# Side-chain swaps in a minibinder for a DUF5348 protein

The target was a DUF5348 domain-containing protein from Bacillales.

Target sequence: MKIRRVPLFYDKEQDRWCADIDGCSYGLHCGEVFRLHIGKQGFDCRLEMDTSWYIITEGGRFTLREHQRYLVSL

Starting binder sequence: MDVEKYLKSLGVEFEAEEAIGAPGLYAFKLKDDKGDIVALIFELSEDEIDLIVIDNGKYKQYILDLSDEEDRKKFKEALKKAGIIEQ

Predicted complex (target, then binder):
């Protein structure tokens, strides 16, 4: 089953990035691959945690901002 | 710095949304000349932003202090490359 264009948000209490799928929170794990969207375009990336949460993309490392919501496909 | 005002002064088309759990800080979705969203800005503080653009088919991220003249030049250059403002 493909999950397309859902909000990715940060759960501060669990220190986890979560996808909002039909009103349910699903936590992502380190190493998980997903597609990040800006407008109509999407790029594959991988979620990672070192001293902070970031993603690895073809264009390099991208720091995720805890107060922001991202649009992703799983 | 008033990022919304600055974007308007550069002729940028955008959609704005207030950040989650950070009152007074905004996110902006920037549009190219075709009306397609090609960049995101997240306000980090009064003057600092996180800019994410699509450049040559890849994401590029810039952490910029818009009170700094050199960073404003980098910002404008990035927007020009993305087709958000004219060269």
């Amino acid at each position: 089953m493909k999950i397309r264009r859902v909000p990715l948000f940060y759960d501060k209490e669990q220190d986890r990035w979560c996808a909002d799928i039909d009103g349910c929170s699903y936590g992502l794990h380190c190493g998980e691959v997903f597609r990040l969207h800006i407008g109509k375009q999407g790029f594959d990336c991988r979620l990672e945690m070192d001293t902070s949460w970031y993603i690895i993309t073809e264009g390099g490392r991208f720091t995720l901002r805890e107060h922001q919501r991202y649009l992703v496909s799983l | 710095m008033d990022v919304e005002k600055y974007l308007k002064s550069l002729g940028v088309e955008f959609e704005a949304e207030e950040a989650i759990g950070a009152p007074g800080l905004y996110a902006f979705k920037l549009k190219d000349d075709k009306g397609d969203i090609v960049a995101l800005i997240f306000e980090l503080s009064e003057d600092e932003i996180d800019l994410i653009v699509i450049d040559n088919g890849k994401y590029k991220q810039y952490i910029l202090d818009l009170s700094d003249e050199e960073d404003r030049k980098k910002f404008k250059e990035a927007l020009k490359k993305a087709g958000i403002i004219e060269q």

None of these binders was made or assayed, so every structure and binding effect is a prediction.

## Mutant 1: I20N and F42W

The starting binder served as the reference, the best design so far. Its loop residue I20 formed backbone hydrogen bonds with target H67 and lay against R69, while its F42, on strand 3, touched target Q68 and Y70.

With I20N and F42W, predicted binding was reduced. The mutant could not be placed reliably on the target, so no contacts were available to explain the loss.

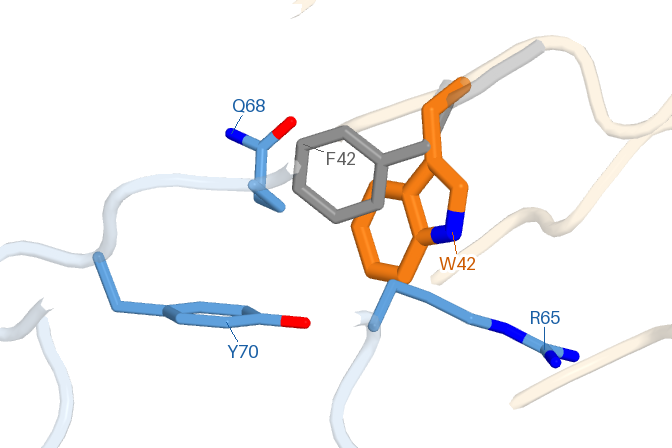
Binder swap F42W, with the old side chain in gray, the new one in orange and target R65, Q68 and Y70 in blue. These views use one predicted model apiece and draw its polar contacts as dashes; the text follows the consensus of the predictions, so the two can differ.

## Mutant 2: I37Y and V38F

I37Y and V38F put aromatic rings at adjacent binder positions. Loop residue I37 had rested on target G39, and V38, on strand 3, had grazed target I38.

This was a far poorer predicted binder. No dependable pose emerged, possibly because the rings were too bulky for this edge of the interface.

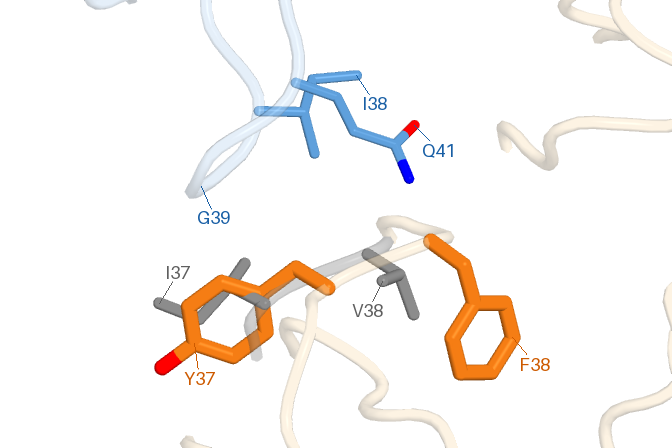
Binder swaps I37Y and V38F beside target I38, G39 and Q41.

## Mutant 3: A19L and I52F

A19L enlarged a binder loop residue that had brushed target H67 and Q68. I52F replaced a strand 4 residue packed against target I38 and F62.

The pair was predicted to impair binding, and the pose was uncertain. Phenylalanine may have crowded the hydrophobic patch, although its effect could not be separated from that of A19L.

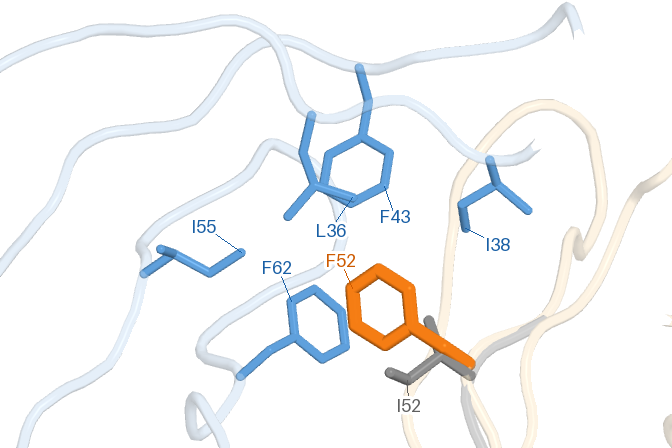
Binder swap I52F among target L36, I38, F43, I55 and F62.

## Mutant 4: A39E and I52L

A39E added a charge on binder strand 3, where alanine had lightly touched target I38. I52L moved the branch point of the side chain facing target I38 and F62.

Predicted binding was greatly reduced, and no reliable complex was obtained. An acid near a nonpolar surface, the different shape of leucine, or both could have been responsible.

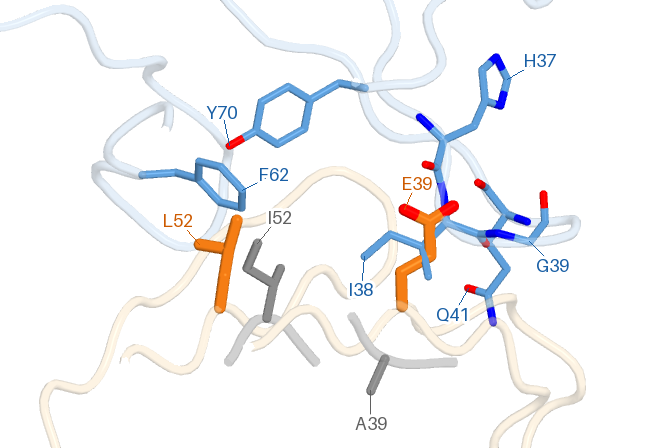
Binder swaps I52L and A39E, laid onto the earlier design's pose, near target I38, G39, F62 and Y70.

## Mutant 5: Y59L

Y59L replaced a tyrosine on binder strand 5 that had contacted target L36, I38 and F43 and hydrogen-bonded to the backbone of L36 and I38.

Predicted binding was greatly improved, and this mutant became the reference. L59 kept only the contact with target F43, and binder I52 lost its packing against target I38. The contacts therefore did not explain the gain. Perhaps the smaller leucine fitted this hydrophobic surface with less strain and without a hydroxyl to bury.

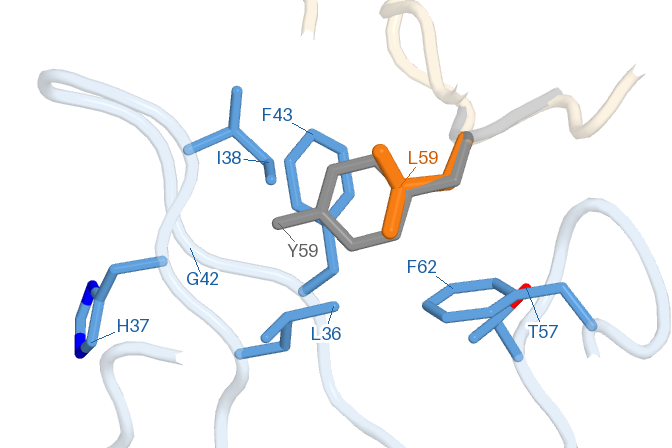
Binder swap Y59L with target residues including L36, I38, F43 and F62.

## Mutant 6: A39W and L59N

A39W placed a large ring where the binder's alanine had skimmed target I38. L59N exchanged the leucine on target F43 for an amide of similar size.

The result was a much poorer predicted binder, with no trustworthy pose. Asparagine plausibly made an unsuitable partner for a phenyl ring, and tryptophan may also have disturbed the binder's own packing.

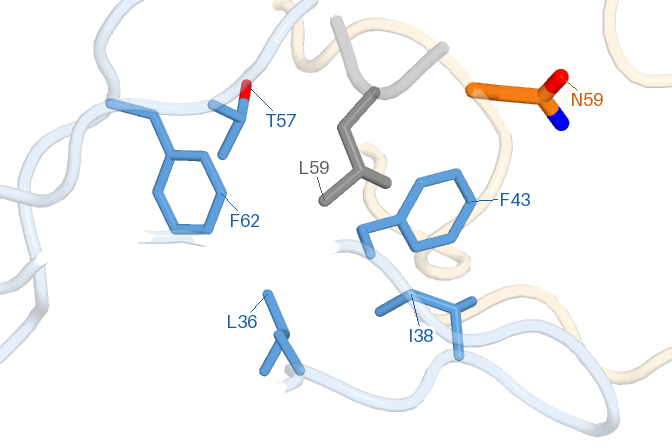
Binder swap L59N, laid onto the earlier design's pose, with target L36, I38, F43, T57 and F62.

## Mutant 7: V38A and L59Y

V38A trimmed a binder side chain at the fringe of target I38, while L59Y restored tyrosine in place of the leucine touching target F43.

These swaps were predicted to impair binding severely. A38 remained marginal, and Y59 met target L36, I38 and F43 without its earlier hydrogen bonds. Binder E17 gained a salt bridge to target R69, and binder A19 and I52 gained packing against target H67 and I38, respectively. The decline despite added contacts agreed with a preference for leucine at 59, though V38A may have contributed.

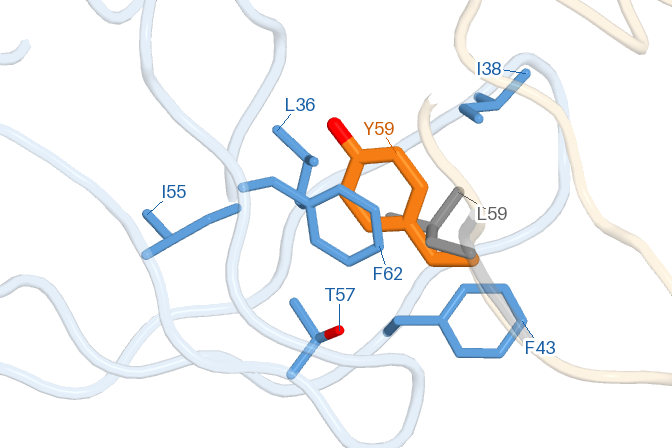
Binder swap L59Y facing target residues including L36, I38, F43 and F62.

## Mutant 8: I52V

I52V removed one carbon from the binder side chain that lay against target F62.

Predicted binding was essentially unchanged, and the reference stood. V52 still reached target F62, binder L59 now touched target I38, and binder E17 paired with target R69. The extra carbon of isoleucine appeared dispensable.

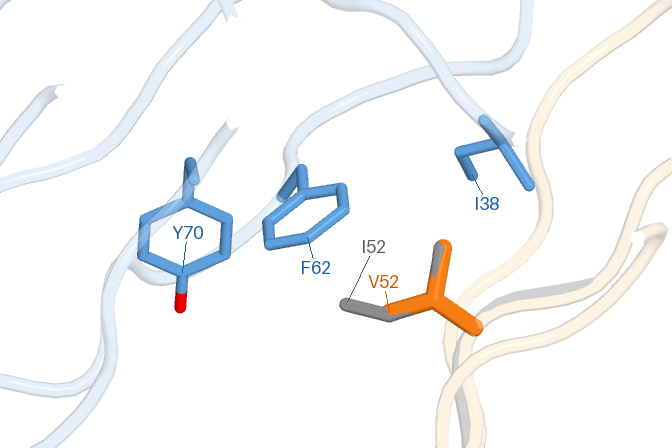
Binder swap I52V near target I38, F62 and Y70.

## Mutant 9: F42W and D50S

F42W enlarged the binder ring that touched target Q68 and Y70. D50S removed a strand 4 carboxylate that had lain against target R65 in a salt bridge.

Predicted binding was sharply reduced. W42 contacted target R65 as well as Q68 and Y70, but S50 hardly reached R65. Binder I20 also lost its backbone-to-backbone bond with target H67 and its packing against R69. Both the missing charge pair and the loosened loop were plausible causes.

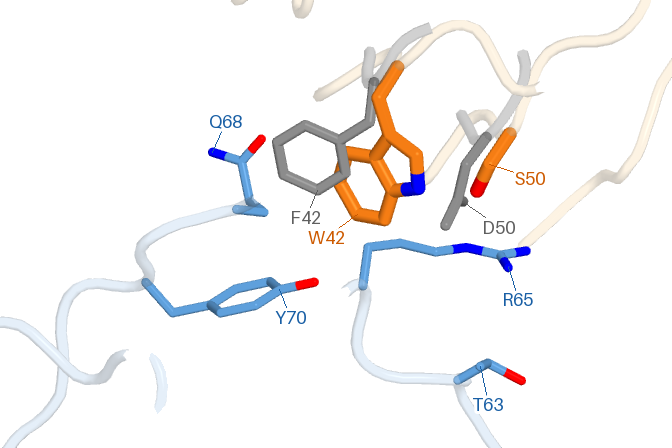
Binder swaps F42W and D50S with target T63, R65, Q68 and Y70.

## Mutant 10: L40E and Q61R

L40E and Q61R introduced opposite charges into the binder. L40, on strand 3, had touched target I38, while Q61, on strand 5, had touched target F62 and hydrogen-bonded to the backbone of T63.

Predicted binding stayed about the same, and neither swap was kept. E40 still met target I38. R61 lay against target F62 and T63, but lacked the hydrogen bond and sat near the like charge of R65. Binder F42 traded target Y70 for R65 and H67, binder D50 lost packing against target R65, and binder E17 paired with target R69. Gains and losses may have cancelled.

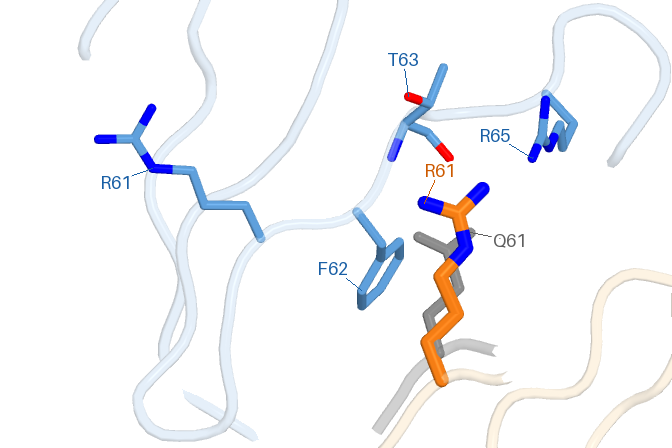
Binder swap Q61R beside target R61, F62, T63 and R65.

## Mutant 11: A19L and K58R

A19L altered the binder loop where it brushed target H67 and Q68. K58R replaced a strand 5 lysine lying along target E58 and G59.

This mutant was a poorer predicted binder. R58 added a salt bridge to target E58, but L19 only grazed target H67, and binder I20 lost its hydrogen bonds to that histidine. Binder D50 also lost packing against target R65. Disruption of the loop probably outweighed the new charge pair.

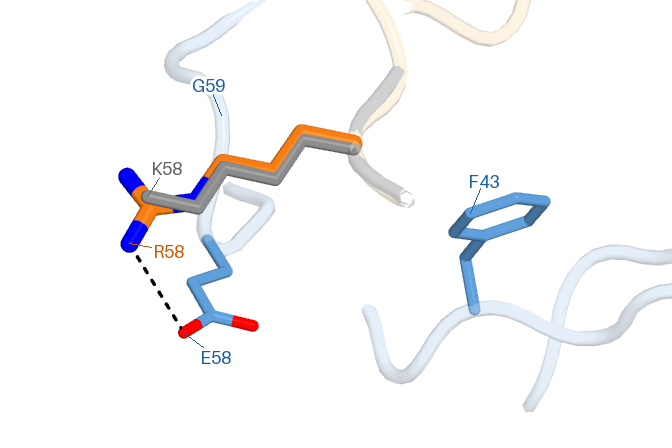
Binder swap K58R near target F43, E58 and G59.

## Mutant 12: I20K and K58E

I20K put a positive charge on the binder residue that bonded to target H67 and touched R69. K58E reversed the charge beside target E58 and G59.

Together they were predicted to impair binding. K20 kept only a glancing contact with target H67, although the backbone of binder G21 gained a hydrogen bond to it. Binder E58 scarcely reached target F43 and G59. Each swap placed a charge near a like one, so repulsion was a reasonable explanation.

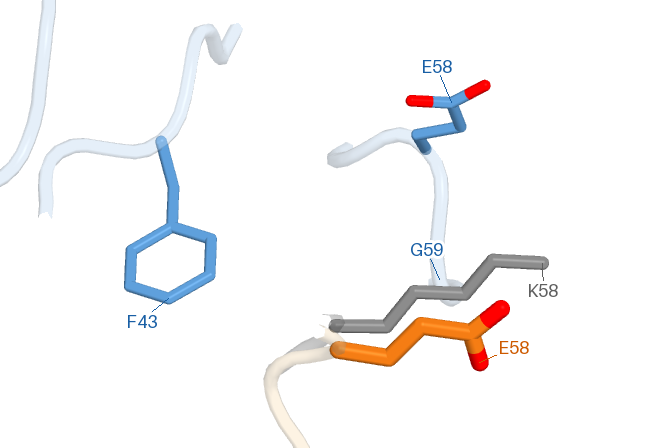
Binder swap K58E with target F43, E58 and G59.

## Mutant 13: I37Y and A39F

I37Y and A39F introduced rings where binder I37 had rested on target G39 and binder A39 had skimmed target I38.

Predicted binding was greatly reduced. Y37 hardly met target G39 and F39 found no consistent partner, although binder Q61 gained packing against target T63. As in mutants 2, 4 and 6, this stretch seemed intolerant of larger side chains, but no swap there was examined alone.

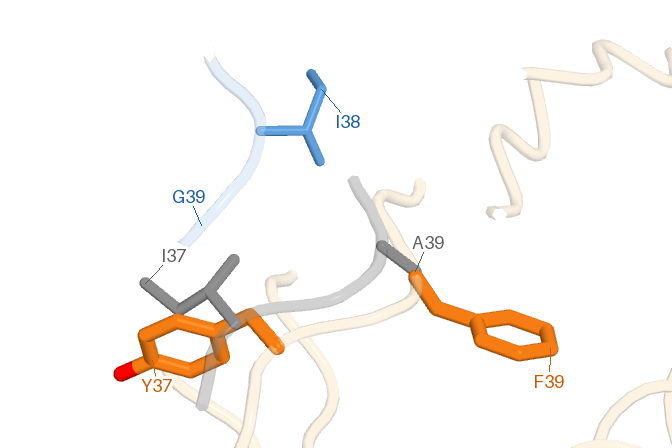
Binder swaps I37Y and A39F next to target I38 and G39.

## Mutant 14: K60Q and I63V

K60Q removed a charge and I63V shortened a side chain, both on binder strand 5. The old residues had only brushed target G59 and R65, respectively.

The pair was predicted to improve binding, and both swaps joined Y59L in the reference. Q60 and V63 remained just as peripheral. Binder E17 gained its salt bridge to target R69, but that had also appeared in mutants that were no better, so the contacts left the gain unexplained.

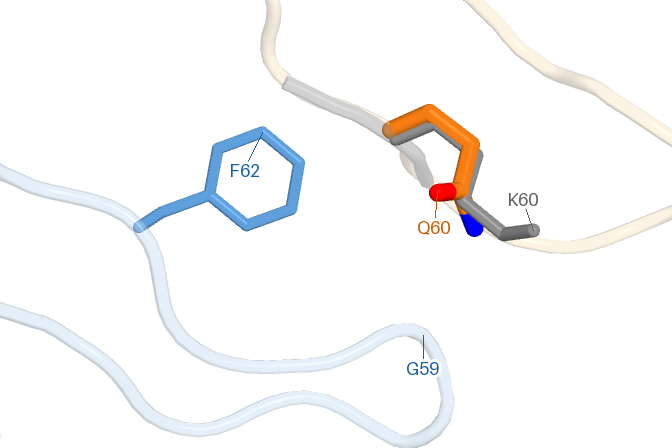
Binder swap K60Q near target G59 and F62.

## Mutant 15: L40V and L44V

L40V and L44V shortened two binder leucines. L40 had contacted target I38, and loop residue L44 had lain against target R65.

Predicted binding was reduced. Both valines kept those partners, while binder D36 lost its packing against target K40. The shorter side chains may have filled the interface less snugly.

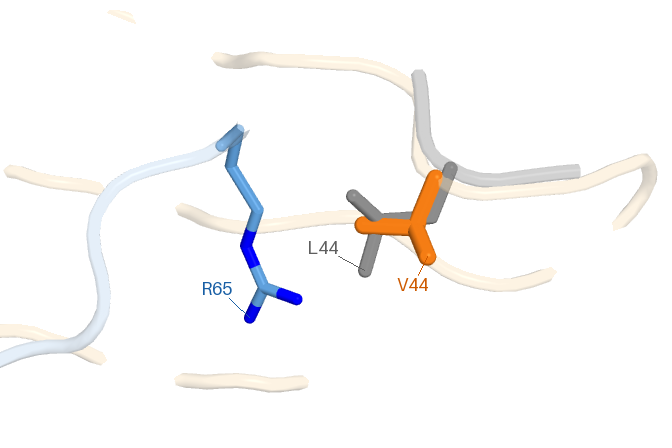
Binder swap L44V beside target R65.

## Mutant 16: F42L and I52V

F42L replaced the binder ring on target Q68 and Y70 with a smaller aliphatic group, and I52V shortened the side chain on target F62.

This was a better predicted binder, and it became the reference. L42 contacted target R65, H67 and Q68, V52 retained target F62, and binder I20 gained packing against target H67. Leucine may have let that target loop settle closer. The neutral result for I52V alone pointed toward F42L, although it came from an earlier reference.

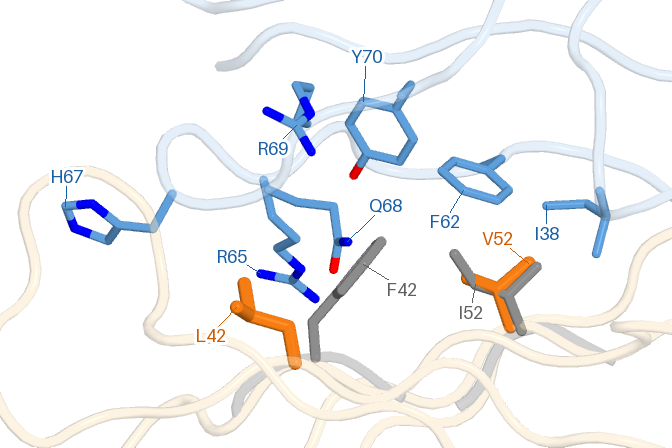
Binder swaps F42L and I52V with target residues including F62, R65, H67, Q68 and Y70.

## Mutant 17: D50Y and L59I

D50Y replaced the binder aspartate paired with target R65. L59I changed the branching of a leucine that by now touched both target F43 and F62.

The swaps were predicted to impair binding strongly. Y50 lay against target R65 without a salt bridge, while I59 kept both aromatic partners. Binder L44, V52 and K58 lost packing against target R65, F62 and E58, respectively, though binder Q61 gained a hydrogen bond to the backbone of target R61. The lost charge pair and looser packing probably both mattered.

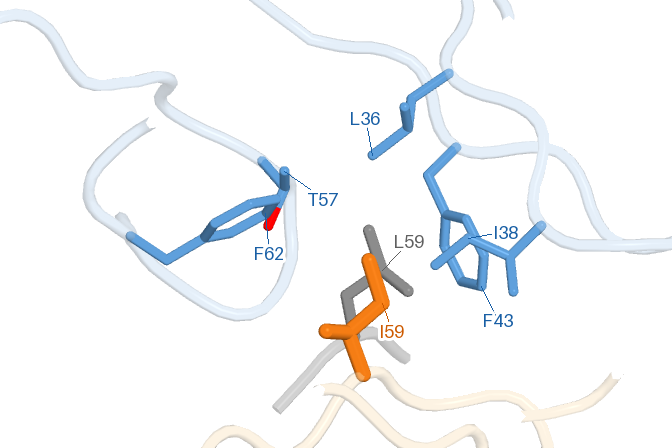
Binder swap L59I among target L36, I38, F43, T57 and F62.

## Mutant 18: G21L

G21L added a side chain to a binder loop glycine that had lightly touched target H67.

Predicted binding was effectively unchanged, so the reference was retained. L21 also only grazed target H67, suggesting that this position had room for a side chain but little for it to contact.

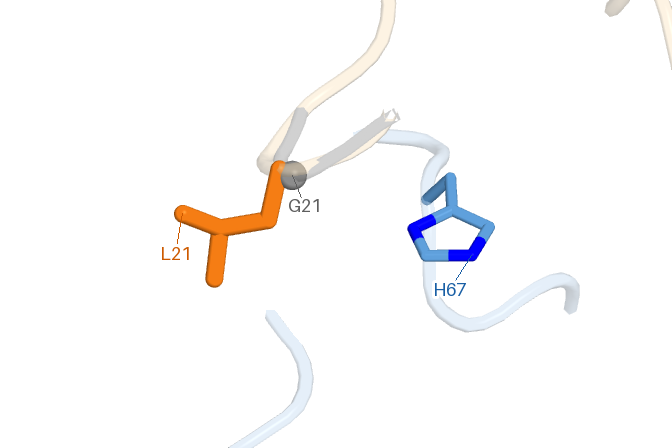
Binder swap G21L near target H67.

## The final design and what the target wants

Mutant 16 was the best design overall and a far better predicted binder than the start. It carried F42L, I52V, Y59L, K60Q and I63V, and its interface was modelled with confidence.

Final binder sequence: MDVEKYLKSLGVEFEAEEAIGAPGLYAFKLKDDKGDIVALILELSEDEIDLVVIDNGKLQQYVLDLSDEEDRKKFKEALKKAGIIEQ

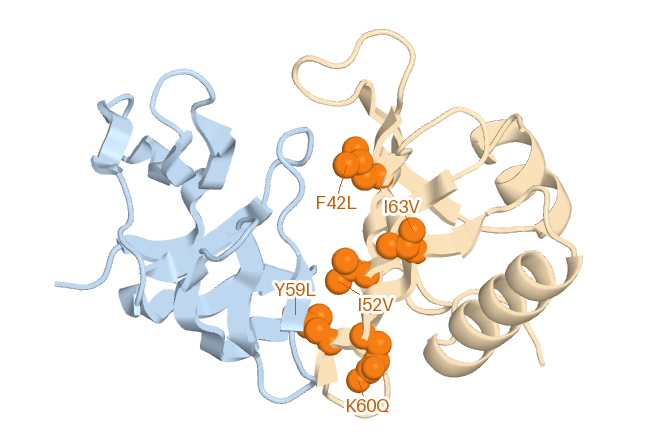
The whole final complex, with the target in pale blue, the binder in pale orange and side chains that differ from the start as orange spheres.

The predictions favored medium-sized aliphatic side chains against the hydrophobic patch of target I38, F43 and F62, supplied by binder L40, V52, I54 and L59. Leucine over tyrosine at 59 was the clearest single preference, while either valine or isoleucine served at 52.

Around the target loop from R65 to R69, the favored binder had leucines at 42 and 44, an aspartate at 50 paired with target R65, and I20 with its backbone bonded to target H67. Binder E17 and D36 added salt bridges to target R69 and K40, and binder Q61 hydrogen-bonded to the backbone of target T63. Binder Q60 and V63 were favored as a pair despite little direct contact.

The warnings came mostly from paired swaps and were less certain for any one position. The predictions argued against larger side chains at binder positions 37 to 39, tryptophan at 42, loss of the acid at 50, swaps that loosened the backbone bonds at 20, and charges at 20 and 58 that matched their target neighbors. Overall, they favored a close aliphatic fit with these polar contacts intact over added bulk or a longer list of contacts.